Mutating a minibinder against a DUF4286 domain-containing protein

The binder covered a surface where the edge of a β-sheet runs beside a helix, on a DUF4286 domain-containing protein from Flavobacteriales. All structures and outcomes here were computed rather than measured, and real binding may differ.

Target sequence: MIIYNTTFFVDAAVEEEWLEWFQNEQITNYLEKKHFSEGRFAKVTSHEQDGTVSYAMQLFCENQEKLMQFRKDILPYLQTESLKKFGTKVLSFETEMLHIKDFGSN

Starting binder, 70 residues: GKEEEAEIEISRVEGYTKVEITVGGNRVTIFYDDKKDLKRFKKIVERMKENLSPATFKQIIEALEELINQ

Computed backbone of the complex, before any changes:
């Protein structure tokens, strides 16, 4: 199981518009072809800097082959749609992590 | 693991220059129109230093500096 993490750095001037668009349109496009089984989306409050806010999305992918197909077939389209609407006011940083274990307080 | 050298891919998308820097399982995708965008991205990456290995951080920063100095 791979955790595909994307951190979005968003110009605060477009935050409201971006967040509405992302939740209503882009998240659906990330999940539509079923490369990911689960996702979490959250605001990163510890990295607010002069005019920039941050959001993280973690998507769970079964294996590297499925993730590579997503990156090849789907991700370029998603990035292009973001560029068309927001240009360089939104950038992303991707990290792959190997999931080891879930755990809780129970 | 000692693997990774940075892989850098450059292309044009919607009037922007797209740079993908891959180091192991980390990928930085940068879109810029001019060098001001690149300098802004560099500052953002510098704030992520604690989230990256020193080698990965160095390779990403060097790639950005090279693009800025072209």
């Amino acid at each position: 199981m791979i955790i595909y993490n994307t951190t979005f750095f968003v110009d605060a001037a477009v935050e409201e518009e971006w967040l509405e668009w992302f939740q209503n349109e882009q998240i659906t496009n990330y999940l539509e072809k079923k490369h990911f089984s689960e996702g979490r989306f959250a605001k990163v409050t510890s990295h607010e800097q002069d005019g920039t806010v941050s959001y993280a999305m973690q998507l769970f992918c079964e294996n590297q082959e499925k993730l590579m197909q997503f990156r090849k077939d789907i991700l370029p389209y998603l990035q292009t749609e973001s560029l068309k609407k927001f240009g360089t006011k939104v950038l992303s940083f991707e990290t792959e992590m190997l999931h080891i274990k879930d755990f809780g307080s129970n | 693991g000692k693997e990774e050298e940075a892989e850098i891919e450059i292309s044009r998308v919607e009037g922007y220059t797209k740079v993908e820097i891959t180091v192991g399982g980390n990928r930085v995708t940068i879109f810029y129109d001019d060098k001001k965008d690149l300098k802004r991205f560099k500052k953002i990456v510098e704030r992520m230093k604690e989230n990256l290995s020193p080698a990965t951080f160095k390779q990403i920063i060097e790639a950005l500096e090279e693009l800025i100095n072209q």

The target's strand from V90 to E96 formed the middle of the site, with F9 nearby in the sheet. Its helical residues Q79, T80, L83 and K84 lay to one side, followed by a loop bearing G87 and T88. The binder laid its third strand along the sheet edge, faced the target helix with its first two strands, and covered the sheet with its first helix. Each candidate carried binder mutations made on the incumbent, the best design so far, and was compared with it.

1. N26Y+F31A was predicted to leave binding about the same, so the starting design stayed. On the binder's third strand, N26 had only grazed target E94 and T95, whereas tyrosine packed against target F93 and T95. Further along, alanine kept the phenylalanine's contact with target L83 but no longer reached Q79. A gain and a loss may have cancelled, or neither may have mattered much.

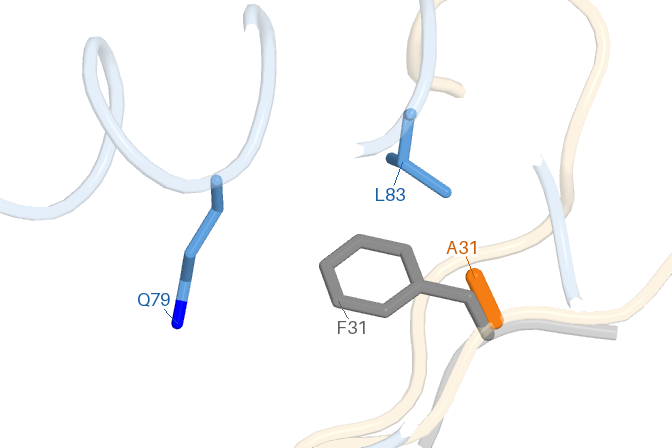
F31A beside target Q79 and L83, with the old side chain in gray, the new one in orange and target residues in blue. Each close-up shows one of several predicted models, with close polar atoms joined by dashes; the text counts only contacts that most of the models share.

2. R27Y made no appreciable difference to predicted binding and was not kept. This third-strand arginine sat near target R71, positive charge against positive charge. Tyrosine removed that pairing while still packing on target R71 and E94 and keeping the backbone hydrogen bond to E94. The repulsion apparently cost little.

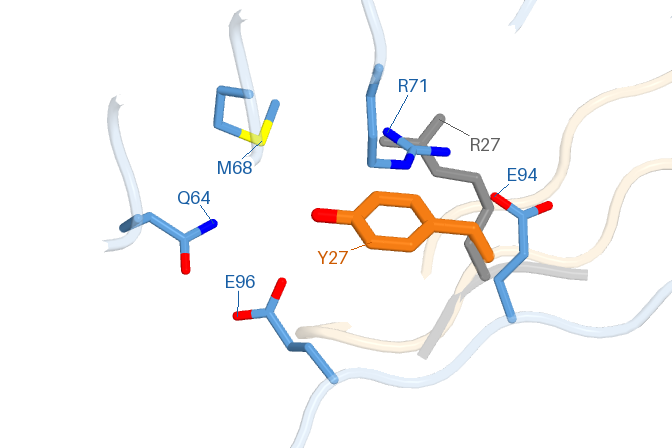
R27Y with target R71, E94 and E96.

3. F31L+D33P was expected to be a weaker binder and was dropped. Leucine at binder position 31 held on to target L83 and exchanged Q79 for T88, while binder Y16 lost target G87. In the following loop, proline brushed target T88 as lightly as aspartate had. Since the first candidate tolerated losing the phenylalanine, proline's backbone constraint is a plausible culprit, but it was not tested alone.

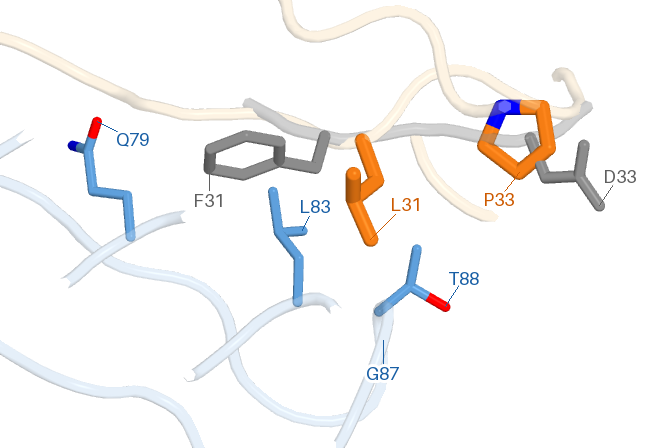
F31L and D33P near target Q79, L83, G87 and T88.

4. V28L was predicted to strengthen binding greatly, and it became the incumbent. Both side chains packed on target F93 from the binder's third strand, but the surroundings shifted. Binder T29 traded its hydrogen bond to target E94 for a backbone pairing with S92. Binder I30 reached target L91 and binder F41 reached T88, although binder Y16 lost G87. The longer leucine probably filled the space beside the aromatic ring better and helped seat the strand.

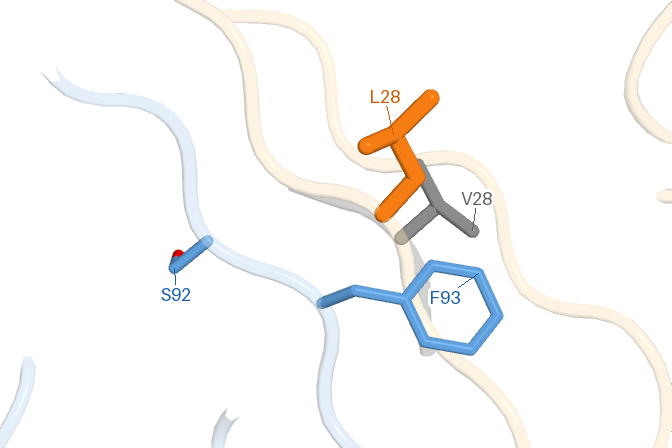
V28L next to target S92 and F93.

5. With L52I, predicted binding was essentially unchanged, and leucine stayed. Either isomer packed on target F93 from the loop after the binder's first helix, and binder F41 slipped off target T88 without evident cost. This side of the ring seemed indifferent to where the side chain branched.

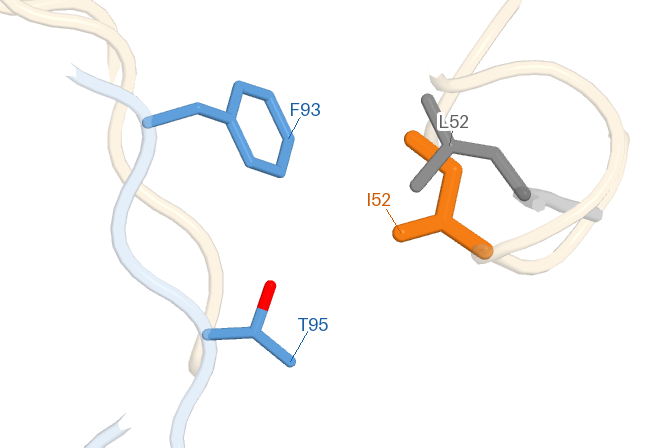
L52I with target F93 and T95.

6. Y16T+T29Q+Y32S was predicted to destabilize the complex severely and was rejected. On the binder's second strand, threonine kept the tyrosine's contact with target L83 but lost T88. Glutamine at binder position 29 retained the backbone pairing and added hydrogen bonds to target Q79, S92 and E94, while position 32 remained marginal to the interface. The new bonds did not rescue the design. Removing both tyrosines may have cost packing within the binder, though the contacts do not settle the cause.

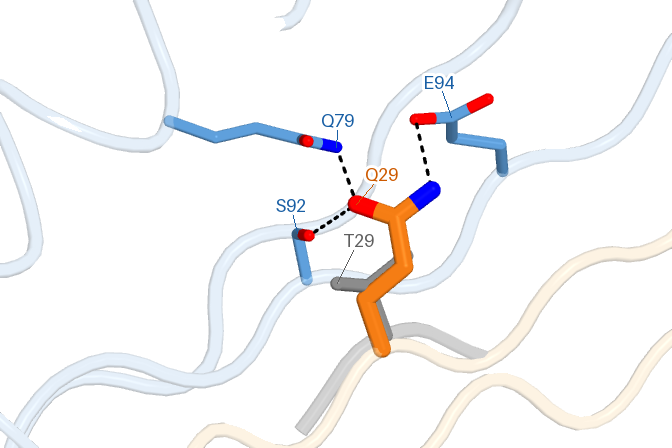
T29Q among target Q79, S92 and E94.

7. N51P neither strengthened nor weakened predicted binding, and the incumbent stood. At the end of the binder's first helix, asparagine had just grazed target H47, and proline made no lasting contact. Binder E50 gained a hydrogen bond to target T7 and packing on F93, while binder R47 lost its bond to the backbone of target Q49. The rim rearranged without net benefit.

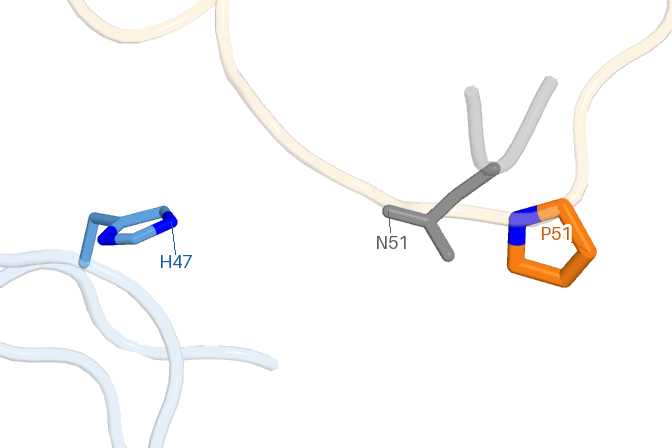
N51P near target H47.

8. G25K+F41Y+R47T was expected to be a stronger binder, and all three mutations were carried forward. In the loop before the binder's third strand, lysine kept the glycine's backbone bond to target E96 and added packing and a salt bridge there. On the first helix, tyrosine preserved the phenylalanine's packing on target L91 and hydrogen-bonded to the backbone of T88. Binder R47 had bonded to target S54 and the backbones of H47, Q49 and T52, whereas threonine simply rested on Q49. The salt bridge and the tyrosine hydroxyl both suited their surroundings, but the credit cannot be divided.

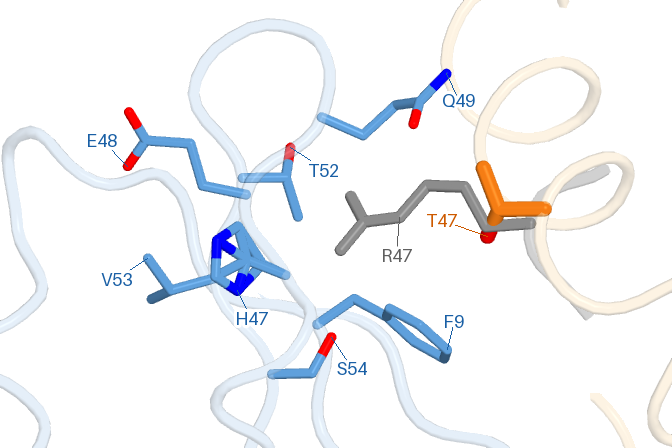
R47T with target H47, Q49, T52 and S54.

9. V13H+D37H+R40N was predicted to weaken binding sharply and was discarded. V13, on the binder's first strand, had packed on target L83, and histidine found no stable partner. On the first helix, histidine touched target T88 as D37 had, but the short asparagine lost R40's bond to the T88 backbone. Binder E14 also left target K84, and binder Y16 left T88. Together these losses suggest a loosened hold on the target's helix and adjoining loop.

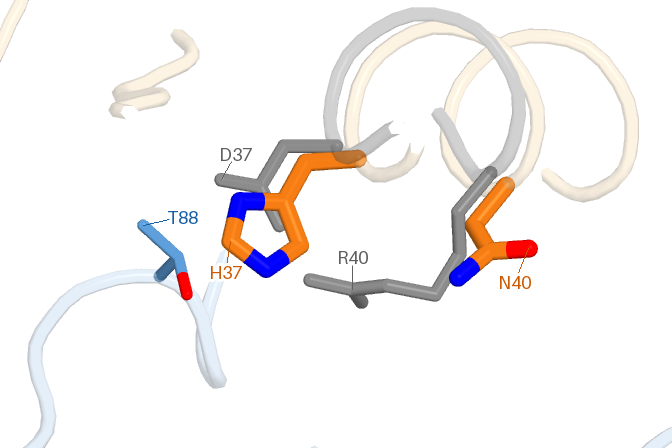
D37H and R40N beside target T88.

10. Y16H+I30G was predicted to stabilize the complex and took over as the incumbent. Histidine at binder position 16 kept target L83 and gave up T88, and glycine on the third strand, like the isoleucine before it, hardly touched target L91. Elsewhere, binder L28 gained target L91 and binder V13 gained T80, while binder K25 lost its backbone bond to E96. Reducing bulk may have let the neighbouring residues settle closer, although neither mutation was tried alone.

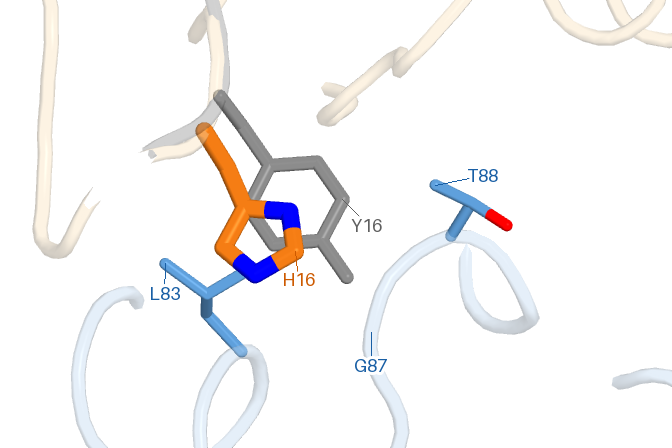
Y16H with target L83, G87 and T88.

11. L28Y+K43M was expected to be a much weaker binder and went no further. Tyrosine touched target L91 and F93 just as leucine had, and methionine on the binder's first helix remained peripheral, near target Q49 and D50. Binder V13 lost target T80. The contacts explain little, but a large, polar-tipped ring may have fitted poorly in the space leucine had filled.

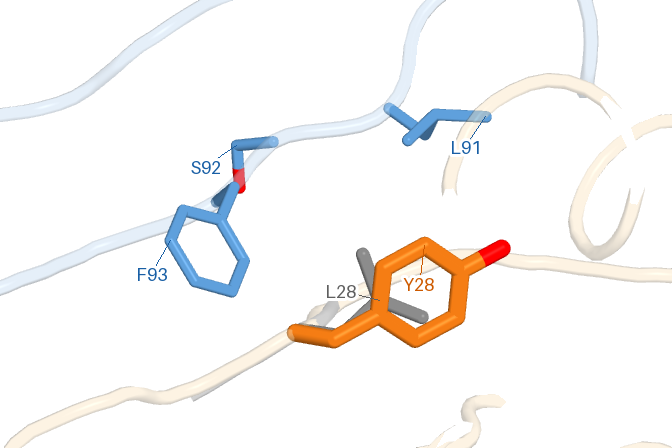
L28Y against target L91, S92 and F93.

12. N26Q+D33N left predicted binding about where it was, and neither was retained. In the incumbent, binder N26 packed on target F93 and hydrogen-bonded to T95, and the longer glutamine kept only the packing. Neutralizing binder D33 left its faint contact with target T88 as before. The bond to T95 looked dispensable.

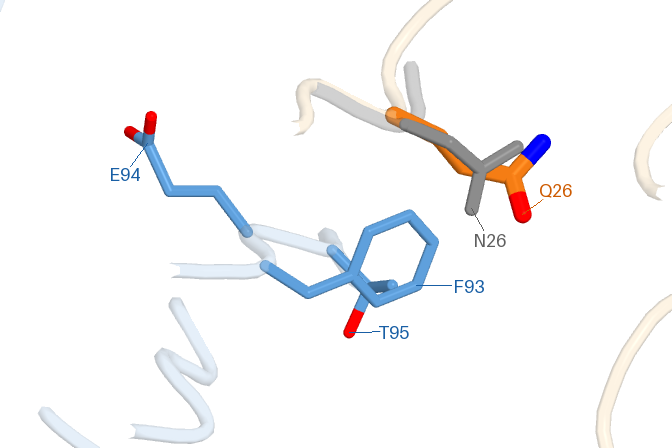
N26Q alongside target F93, E94 and T95.

13. For I8V+K39R+V45F, the predicted stability of the complex hardly moved, so the incumbent remained. Binder positions 8 and 39 were off the interface before and after. On the first helix, phenylalanine reached target F93, which V45 had not. Binder T29 added a bond to target S92 and binder N26 lost its bond to T95. Perhaps the F93 ring was already well enough covered.

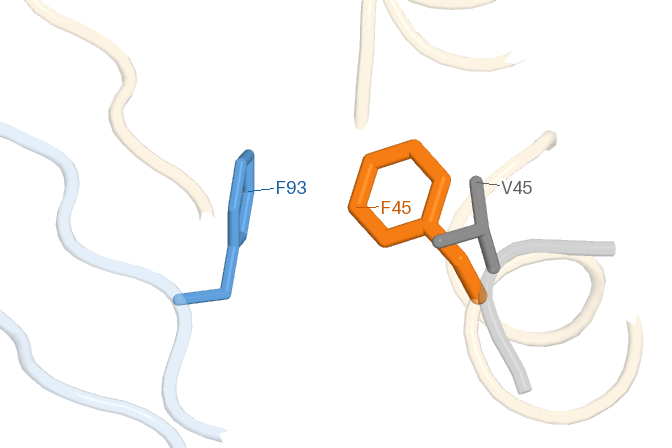
V45F with target F93.

14. L28V+D37T+I44Y was predicted to destabilize the complex and was set aside. Valine still touched target L91 and F93, and threonine still touched T88. On the binder's first helix, tyrosine kept the isoleucine's packing on target F9, T52 and L91 and added a hydrogen bond to T52. Binder V13, however, lost target L83. The return to valine is the natural suspect given candidate 4, though the other mutations may have contributed.

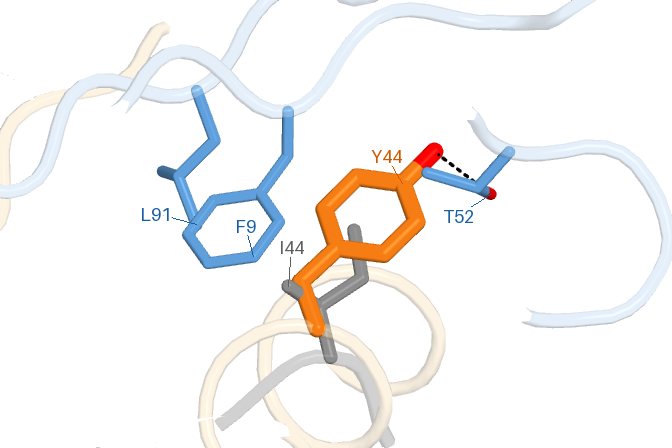
I44Y among target F9, T52 and L91.

15. K25A+L28M+Y41H was predicted to weaken binding greatly and was not adopted. Alanine regained the backbone bond to target E96 but gave up the lysine's salt bridge and packing. Histidine stayed on target L91 without the tyrosine's bond to the T88 backbone. Methionine kept leucine's partners, target L91 and F93, with a more flexible, unbranched chain, and binder V13 lost target T80. Any of the three could have done the damage.

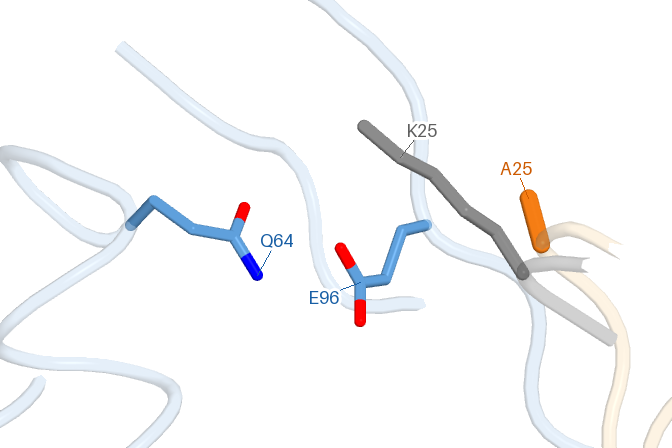
K25A near target Q64 and E96.

16. L28G was expected to be a far weaker binder, and leucine was retained. Without a side chain, the position lost its packing on target L91 and F93 and only skimmed S92 and F93. Binder Y41 also lost its bond to the target T88 backbone, though binder K25 recovered its backbone bond to E96. Glycine probably left a cavity in the middle of the interface and made the strand more flexible.

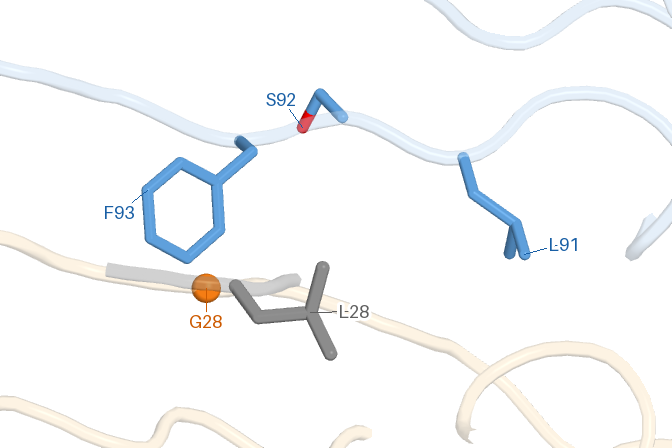
L28G facing target L91, S92 and F93.

17. R27I+R40K+K43E had no clear effect on predicted binding and did not displace the incumbent. Isoleucine packed on target R71 and E94 and kept the backbone pairing with E94, and binder E20 formed a salt bridge to R71. Lysine exchanged R40's bond to the target T88 backbone for a salt bridge with target D11, while binder position 43 stayed at the rim. As in candidate 2, removing the like charge near target R71 brought no visible reward.

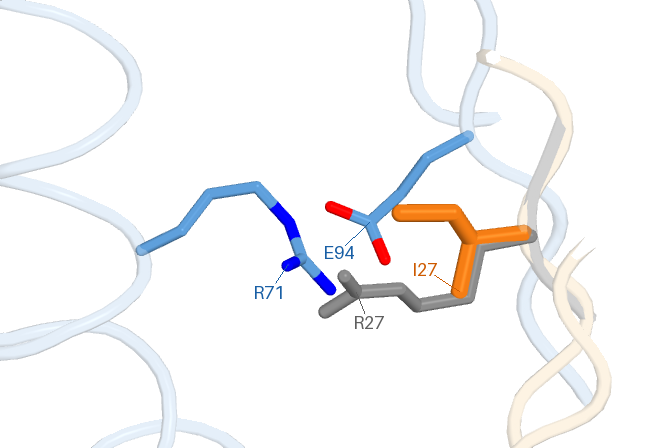
R27I with target R71 and E94.

18. K58R was predicted to leave the complex about as stable as before and was not kept. Neither residue made lasting contact with the target from the binder's second helix, and the charge was conserved.

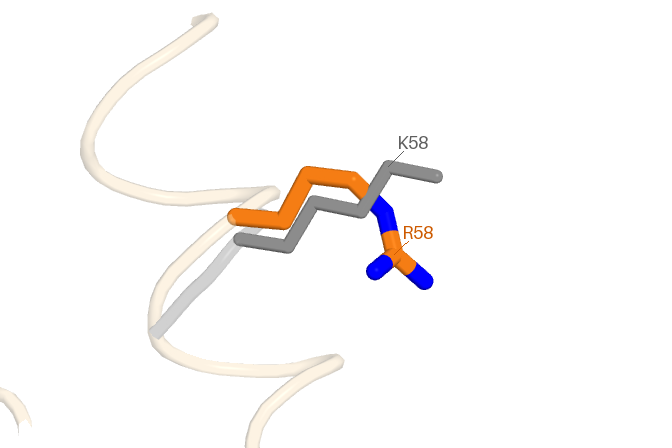
K58R, with no target residue close enough to be drawn.

The best design was candidate 10, carrying Y16H+G25K+V28L+I30G+F41Y+R47T. It was expected to be a much stronger binder than the start, and its interface was predicted with confidence.

Final binder: GKEEEAEIEISRVEGHTKVEITVGKNRLTGFYDDKKDLKRYKKIVETMKENLSPATFKQIIEALEELINQ

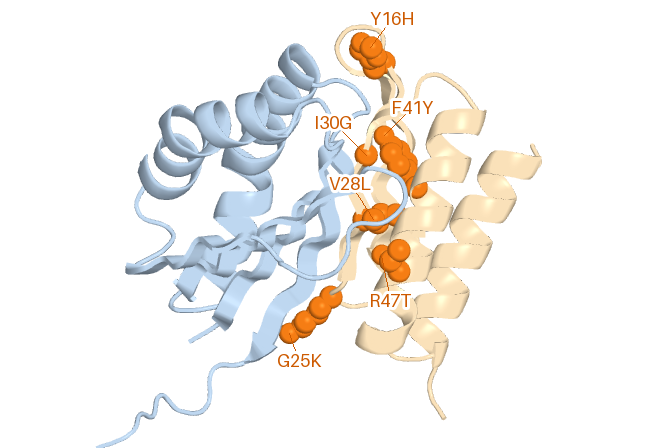
The final complex, with the target in pale blue, the binder in pale orange and side chains that differ from the start as orange spheres.

For this target, the predictions favored a binder strand paired with the sheet edge, through the backbones of binder positions 27 and 29 to target E94 and S92, beside hydrophobic cover for target F9, L91 and F93. The clearest preference was leucine at binder position 28. Valine and glycine each did much worse in direct comparisons, and tyrosine and methionine appeared only in much weaker candidates. Binder I44, M48, L52 and I60 completed that cover, with isoleucine also tolerated at 52.

Around this core, the favored design placed binder V13, H16 and F31 against target L83, a lysine at 25 opposite target E96, and a tyrosine at 41 that both packed on target L91 and bonded to the T88 backbone. These were not tested singly and are less certain. Binder positions 26, 27, 51 and 58 accepted the replacements tried. The predictions argued against changing the size or shape of the side chain at 28, against loosening the hold on target L83 and T88 together, and against assuming that extra hydrogen bonds or tidier charges would by themselves strengthen binding.